# Reading a nanobody interface with a PadR family regulator

The starting design is a 120-residue nanobody (VHH) set against a PadR family transcriptional regulator from Chloroflexota. All structures and outcomes here come from computation, not experiment.

Target sequence: MKTQTVTEQIENLSQELRRGVLPLAVLSMLGANKYGYALINDLEECGIKIDQGTLYPMLRRLEDKGLLQSSWVLEGARPRRYYQTSEEGREVLALLSTEFRSLNQLIENLLAEKPAK

Starting nanobody: EVQLVESGGGLVQAGGSLRLSCAASGFTSDHYLITWYRQAPGKEREWVAAIDEDGKLRYADSVKGRFTISRDNSKNTVYLQMNSLKPEDTAVYYCNVNPETERAFNQEYWGQGTQVTVSS

Here is the predicted structure of the unmutated complex.
Amino acid sequence: MKTQTVTEQIENLSQELRRGVLPLAVLSMLGANKYGYALINDLEECGIKIDQGTLYPMLRRLEDKGLLQSSWVLEGARPRRYYQTSEEGREVLALLSTEFRSLNQLIENLLAEKPAK
Amino acid sequence: EVQLVESGGGLVQAGGSLRLSCAASGFTSDHYLITWYRQAPGKEREWVAAIDEDGKLRYADSVKGRFTISRDNSKNTVYLQMNSLKPEDTAVYYCNVNPETERAFNQEYWGQGTQVTVSS
């Protein structure tokens, strides 16, 4: 079996790391009303690559939890479903941001420690 | 494969009524919008009524109070009840399904259309 190169390993692991913060990023980005394709583009411009097969199940899960709201808008060239972070979602976003900062501090502390030997 | 079949069009006098049907099959998305559109000769296609997966209804201003959209889930059929018809309602009426996902961004599911003609 061939092993992955270091470059391939970093690409895979970086994507896993970025996926862990996706709910935080999505709730933040949807402070403005957006349809799914616009959100994918905006996330990509911020350095987060995501496809529709990953994004839409997450949007549904967040909406089922009451953290997003959505509606169909028929004006324009075609009907589109728009999403926006709910009032509860904004509260969760604030708490999630605090949790992310705490996790970041934990990891920085671990990275700063030197092996005992 | 998604298939949409419109029916119920015809010729009617102004003030009359028609009921259009849209029989849908082959789509499996849980999140979608079903919309009735119309296109009169020389005009752009315009939406007139829509119903989503939760049964939320929408109407264009030009048809509010005259048209009613409804759904019979047991038959996978969407209806457009058109009352108090006017000559300006003359058009080909289309049924369209729009899934939530953008996977098939350039693939809209349209029916073949049914002609409605309202004589004065």

Residues are numbered sequentially along each chain, without an antibody numbering scheme. The binder's Leu33, in CDR1, lies against a hydrophobic patch formed by target Trp72, Leu74 and Pro79. Binder Trp47, Asp52, Arg58 and Asn98 also touch this patch. Nearby target arginines pair with acidic binder residues: Arg81 with Glu53, Arg60 with Glu100, Arg80 with Glu102, and Arg78 with Glu108.

Each design is made from the best one so far, called the parent, and compared with it. Substitutions carry forward only when they improve on the parent.

## CDR1 and the hydrophobic patch

Leu33→Val has a large predicted consequence for complex formation: a loss. Leucine touches all three residues of the target patch, whereas the valine design cannot be placed reliably. Valine is shorter and branches closer to the backbone, so it may fail to span the patch.

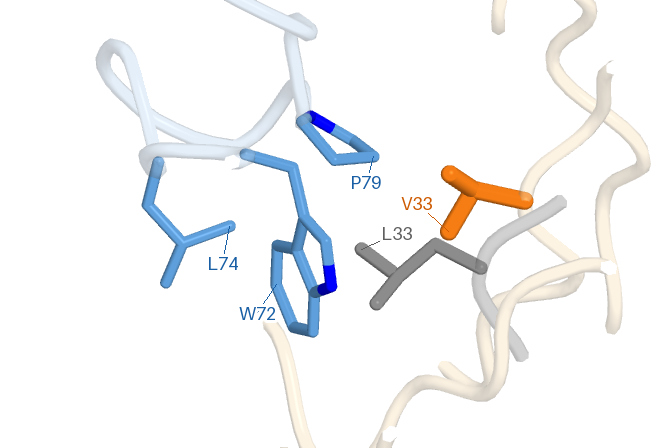
Leu33→Val beside target Trp72, Leu74 and Pro79, with the old side chain in gray, the new one in orange and target residues in blue. Here and below, any dashes link polar atoms that lie close in one sampled model; a bond that most other predictions lack is treated as absent in the text.

With Tyr32→Arg installed, the nanobody is predicted to be an equivalent binder. Both side chains only graze target Trp72, and binder Glu100 loses its packing on that residue. Such a marginal position probably has little to gain or lose from a new charge.

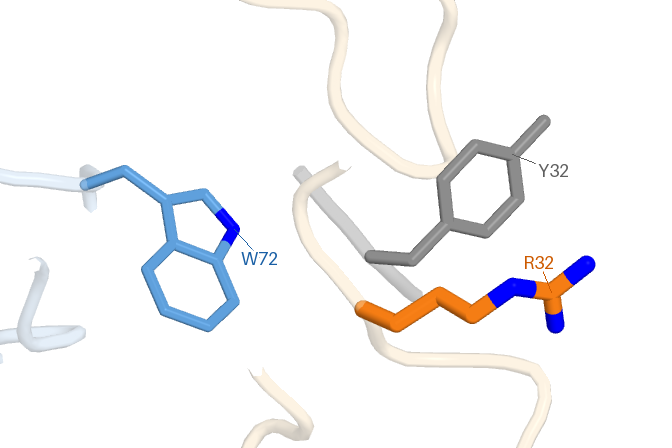
Tyr32→Arg near target Trp72.

## The patch and the CDR3 loop

Leu33→Ile + Glu100→Asp ranks below the parent in predicted binding. Ile33 keeps target Trp72 and Pro79 but loses Leu74. The shorter Asp100 retains target Tyr56 and Tyr83, while giving up the Arg60 salt bridge and packing on Trp72 and Arg81. This design alone cannot tell us which substitution is costly.

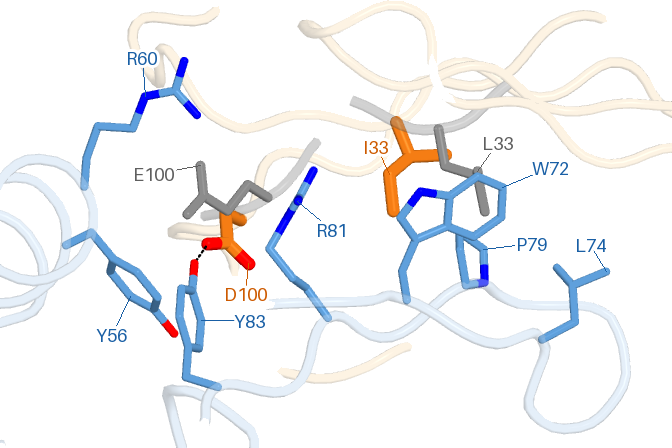
Leu33→Ile + Glu100→Asp among target Tyr56, Arg60, Trp72, Leu74, Pro79, Arg81 and Tyr83.

With Phe105→Asp, the computed affinity stays about where it was. Phe105 makes a backbone hydrogen bond to target Arg78, while Asp105 has no consistent partner. Elsewhere, binder Asp54 gains a salt bridge to target Arg81. In this parent, the aromatic ring appears to contribute little.

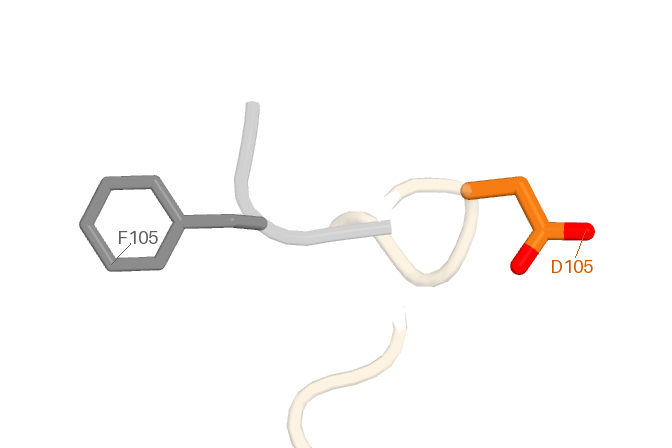
Phe105→Asp, with the old binder overlaid on the new pose and no target residue near enough to draw.

With Leu33→Gln, the nanobody is expected to bind far less avidly. Leucine's packing on the target patch gives way to a complex too uncertain to interpret. Glutamine has enough length, so the likelier problem is burying a polar amide against nonpolar side chains.

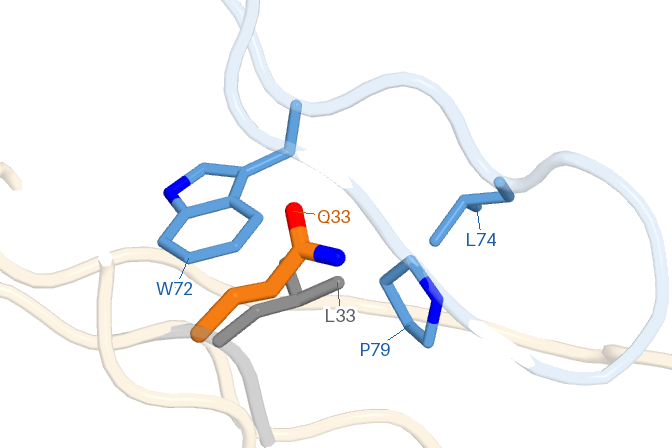
Leu33→Gln beside target Trp72, Leu74 and Pro79.

For Leu33→Ile alone, the modelled interface binds worse. The binder shifts, and both its residue 33 and its Arg58 lose target Leu74. New contacts, including a hydrogen bond from binder His31 to target Tyr83, apparently do not compensate. Since leucine and isoleucine are isomers, shape is the probable cause, and this substitution could account for the earlier loss alongside Glu100→Asp.

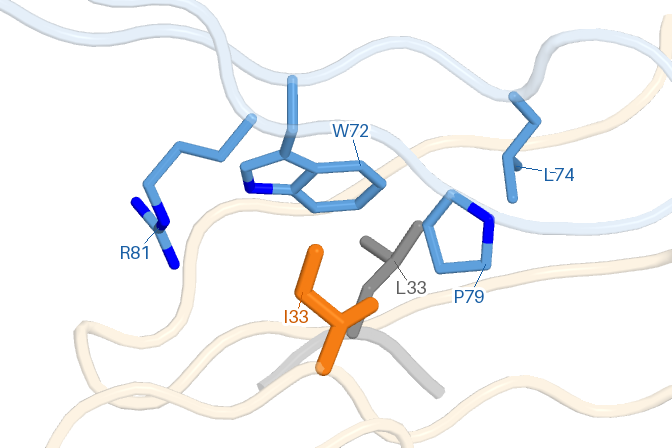
Leu33→Ile with target Trp72, Leu74, Pro79 and Arg81.

Leu33→Met + Asn106→Asp brings a predicted gain in complex formation, and this design becomes the parent. Flexible, unbranched methionine keeps all three patch contacts. Asn106 has no regular partner, but Asp106 makes a backbone hydrogen bond to target Arg78, which also gains packing and a salt bridge from binder Glu102. Extra negative charge plausibly suits this arginine-rich region, although the pair does not separate the two effects.

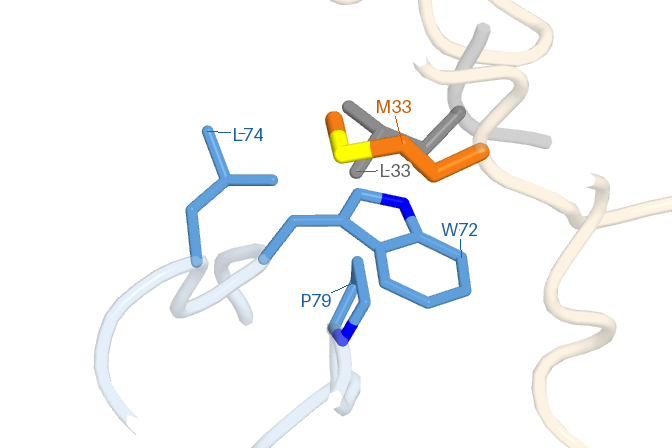
Leu33→Met against target Trp72, Leu74 and Pro79.

With Pro99→Ile installed, the nanobody is predicted to be a superior binder, and it becomes the parent. Either residue merely brushes target Trp72, and the changes lie elsewhere. Target Arg60 gains packing and a salt bridge from binder Asp30, while losing its bonds to binder His31 and Glu100. His31 now hydrogen-bonds to target Tyr56. Removing proline's backbone constraint may let the loops settle differently.

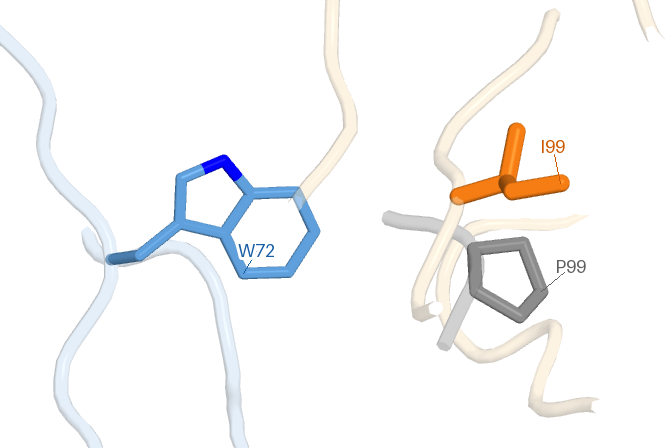
Pro99→Ile near target Trp72.

## Around the patch and along the target helices

Ala50→Lys + Ala104→Val falls far below the parent in predicted binding. In the parent, Ala50 rests on target Leu74, and Ala104 skims target Tyr37 and Gln52. The variant yields no trustworthy arrangement. A long, charged lysine may fit poorly at the patch, but valine could also crowd CDR3.

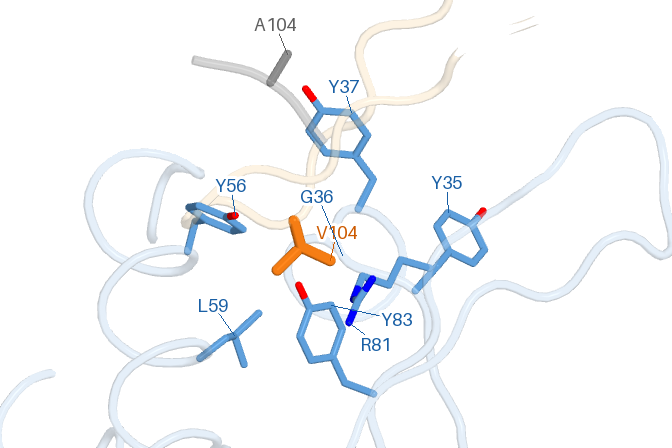
Ala104→Val, with the variant overlaid on the earlier pose, near target Tyr35, Tyr37, Tyr56, Leu59, Arg81 and Tyr83.

With His31→Arg, the modelled affinity hardly moves. Histidine hydrogen-bonds to target Tyr56. Arginine instead forms a salt bridge with target Glu63 and a hydrogen bond with Tyr83, but puts positive charge close to target Arg60 and Arg81. Attraction and repulsion may roughly cancel.

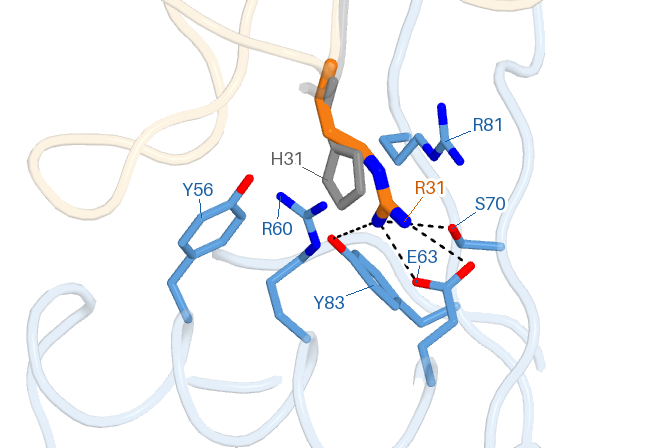
His31→Arg among target Tyr56, Arg60, Glu63, Arg81 and Tyr83.

With Asp30→Gln + Ala50→Val, the prediction is for less avid binding. Gln30 still lies against target Arg60 but cannot keep the salt bridge. Val50 touches target Leu74 as alanine does, and binder Asp106 loses a salt bridge to target Arg80. Weaker charge pairing is a reasonable explanation, though added bulk at position 50 may contribute.

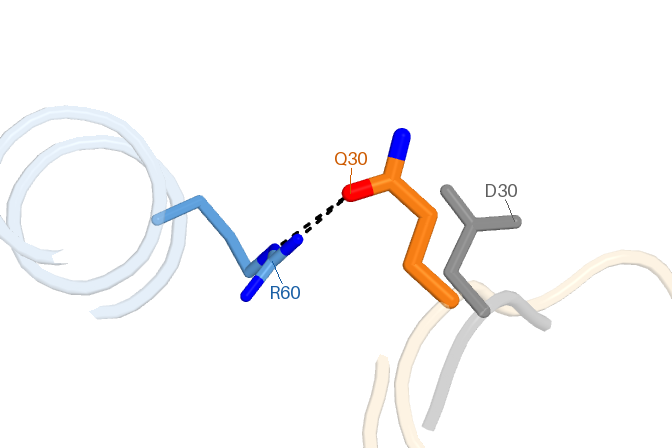
Asp30→Gln beside target Arg60.

## The target's strands and their connecting loop

For the Met33→Ile variant, the interface is predicted to bind much as before. In this parent, Met33 touches target Trp72 and Leu74. Ile33 keeps both and adds Pro79, while binder Asp106 again loses its bridge to target Arg80. Recall that isoleucine misses Leu74 in the starting background. Reaching it here may explain the tolerance: a side chain's value depends on the surrounding design.

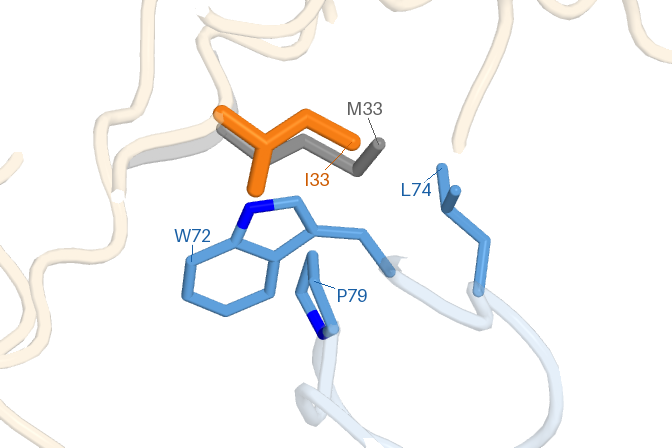
Met33→Ile with target Trp72, Leu74 and Pro79.

Glu108→Gln makes no clear difference to predicted complex formation. Both residues lie against target Arg78. The starting design's salt bridge at this position is already absent in the parent, which probably explains why the charge is dispensable.

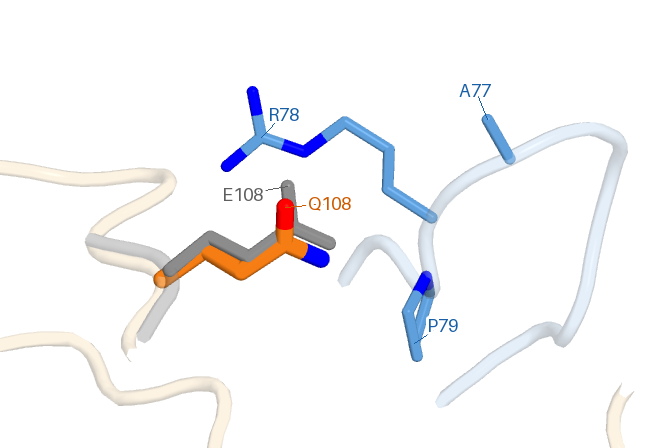
Glu108→Gln near target Ala77, Arg78 and Pro79.

With Arg58→Leu + Thr101→Trp installed, the nanobody is expected to be an inferior binder. Leu58 preserves packing on target Leu74 but cannot supply arginine's hydrogen bond to the Trp72 backbone. Trp101, despite its size, only grazes target Tyr56, as threonine does. The missing hydrogen bond is a plausible cost, but neither substitution is tested alone.

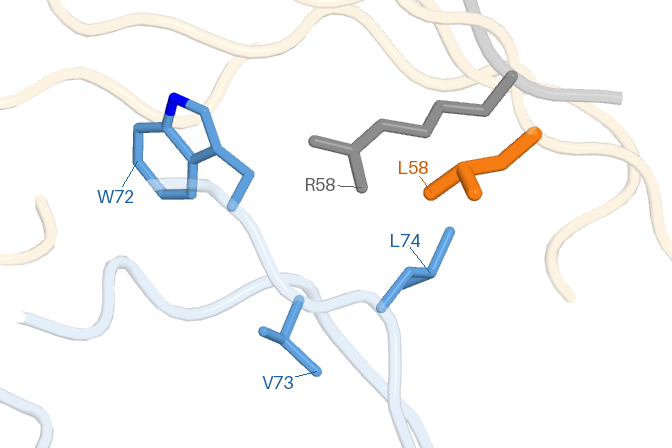
Arg58→Leu beside target Trp72, Val73 and Leu74.

Met33→Leu comes out level with the parent in computed binding. Leucine keeps methionine's contacts with target Trp72 and Leu74 and adds Pro79. Methionine stays, but has no evident advantage here. This points toward Asn106→Asp as the source of the earlier paired gain, with the caution that position 99 has changed since.

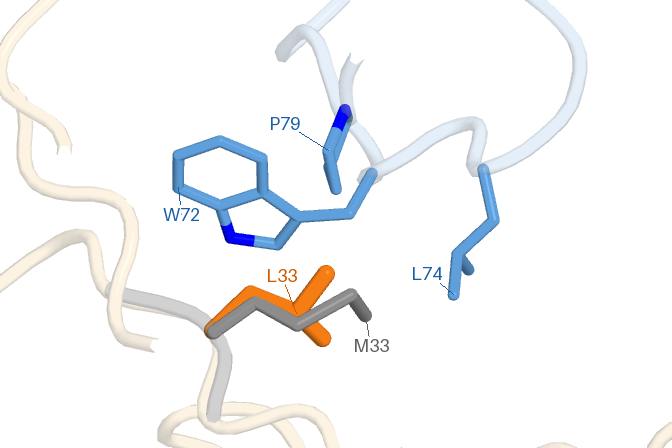
Met33→Leu against target Trp72, Leu74 and Pro79.

## Polar contacts around target Tyr56 and Arg81

With Glu100→Asp + Thr101→Asp, the predicted affinity rises, and this design becomes the parent. Asp100 sheds glutamate's packing on target Tyr56 and Arg81, but keeps the backbone hydrogen bond to Tyr56 and the hydrogen bond to Tyr83. Position 101 goes from a glancing contact to a backbone hydrogen bond with target Gln52.

Binder His31 also gains a hydrogen bond to target Glu63, and binder Phe105 gains packing on target Tyr83. The pair may seat CDR3 better while adding negative charge near a basic surface. Neither substitution can take the credit alone.

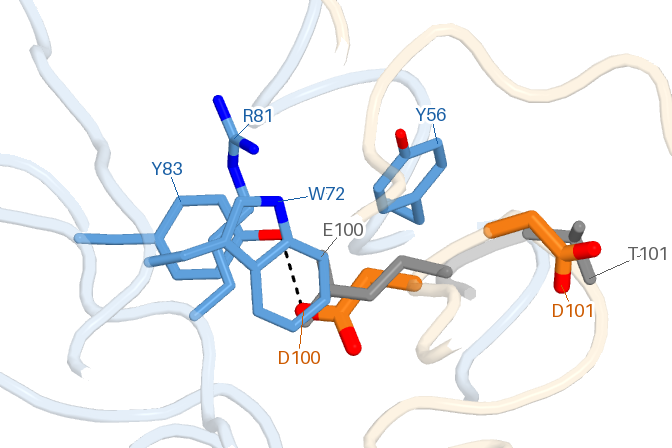
Glu100→Asp + Thr101→Asp with target Tyr56, Trp72, Arg81 and Tyr83.

With His31→Asp + Glu53→Trp, the nanobody is predicted to bind less avidly. Asp31 gains salt bridges to target Arg60 and Arg81 but loses histidine's hydrogen bonds to Glu63 and Tyr83. Trp53 scarcely meets the target, giving up glutamate's salt bridge with Arg81 and hydrogen bond with Trp72. The new ion pairs apparently do not repay these combined losses.

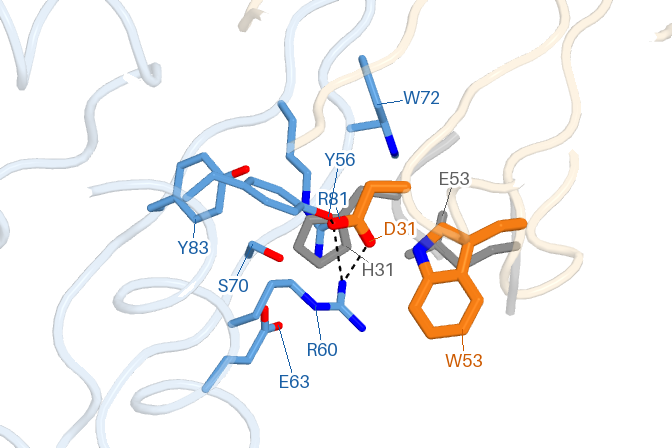
His31→Asp + Glu53→Trp among target Tyr56, Arg60, Glu63, Trp72, Arg81 and Tyr83.

## The whole interface

The best design carries Leu33→Met + Pro99→Ile + Glu100→Asp + Thr101→Asp + Asn106→Asp. Its interface is modelled with confidence, and its predicted binding is far better than that of the start.

Final nanobody: EVQLVESGGGLVQAGGSLRLSCAASGFTSDHYMITWYRQAPGKEREWVAAIDEDGKLRYADSVKGRFTISRDNSKNTVYLQMNSLKPEDTAVYYCNVNIDDERAFDQEYWGQGTQVTVSS

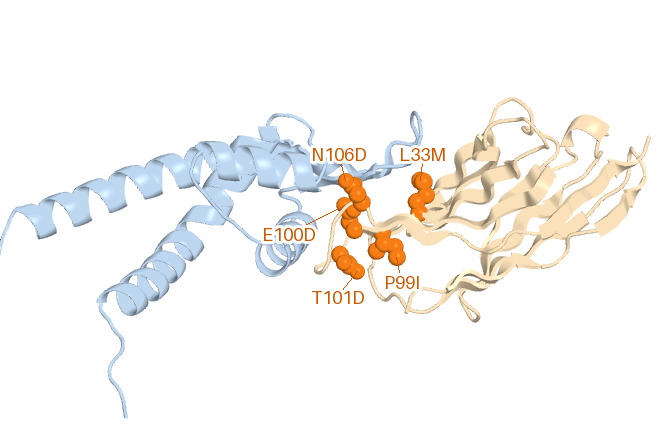
The final complex, with the target in pale blue, the binder in pale orange and side chains that differ from the start as orange spheres.

The predictions favor leucine or methionine at binder position 33, against the hydrophobic patch around target Trp72. Valine and glutamine are best avoided there, and isoleucine depends on the background. Binder Trp47, Arg58 and Asn98 complete the cover of the patch. Alanine is the safer choice at position 50, although larger residues are tested only in pairs.

Around the patch, the predictions favor acidic binder residues with specific target partners: Asp30 with Arg60, Glu53 with Arg81, and Asp106 with Arg80. Binder His31 adds hydrogen bonds to target Tyr56, Glu63 and Tyr83. Paired substitutions that remove the polar contacts of binder Asp30, Glu53 or Arg58 all fare worse.

In CDR3, the favored combination is Ile99 followed by two aspartates. Binder Phe105, dispensable at the start, ends up packed among target Tyr37, Ile40, Leu55, Tyr56, Leu59 and Tyr83, so its ring is probably worth keeping. Overall, the models favor a well-fitted hydrophobic center, bordered by acidic and hydrogen-bonding groups that can reach their partners.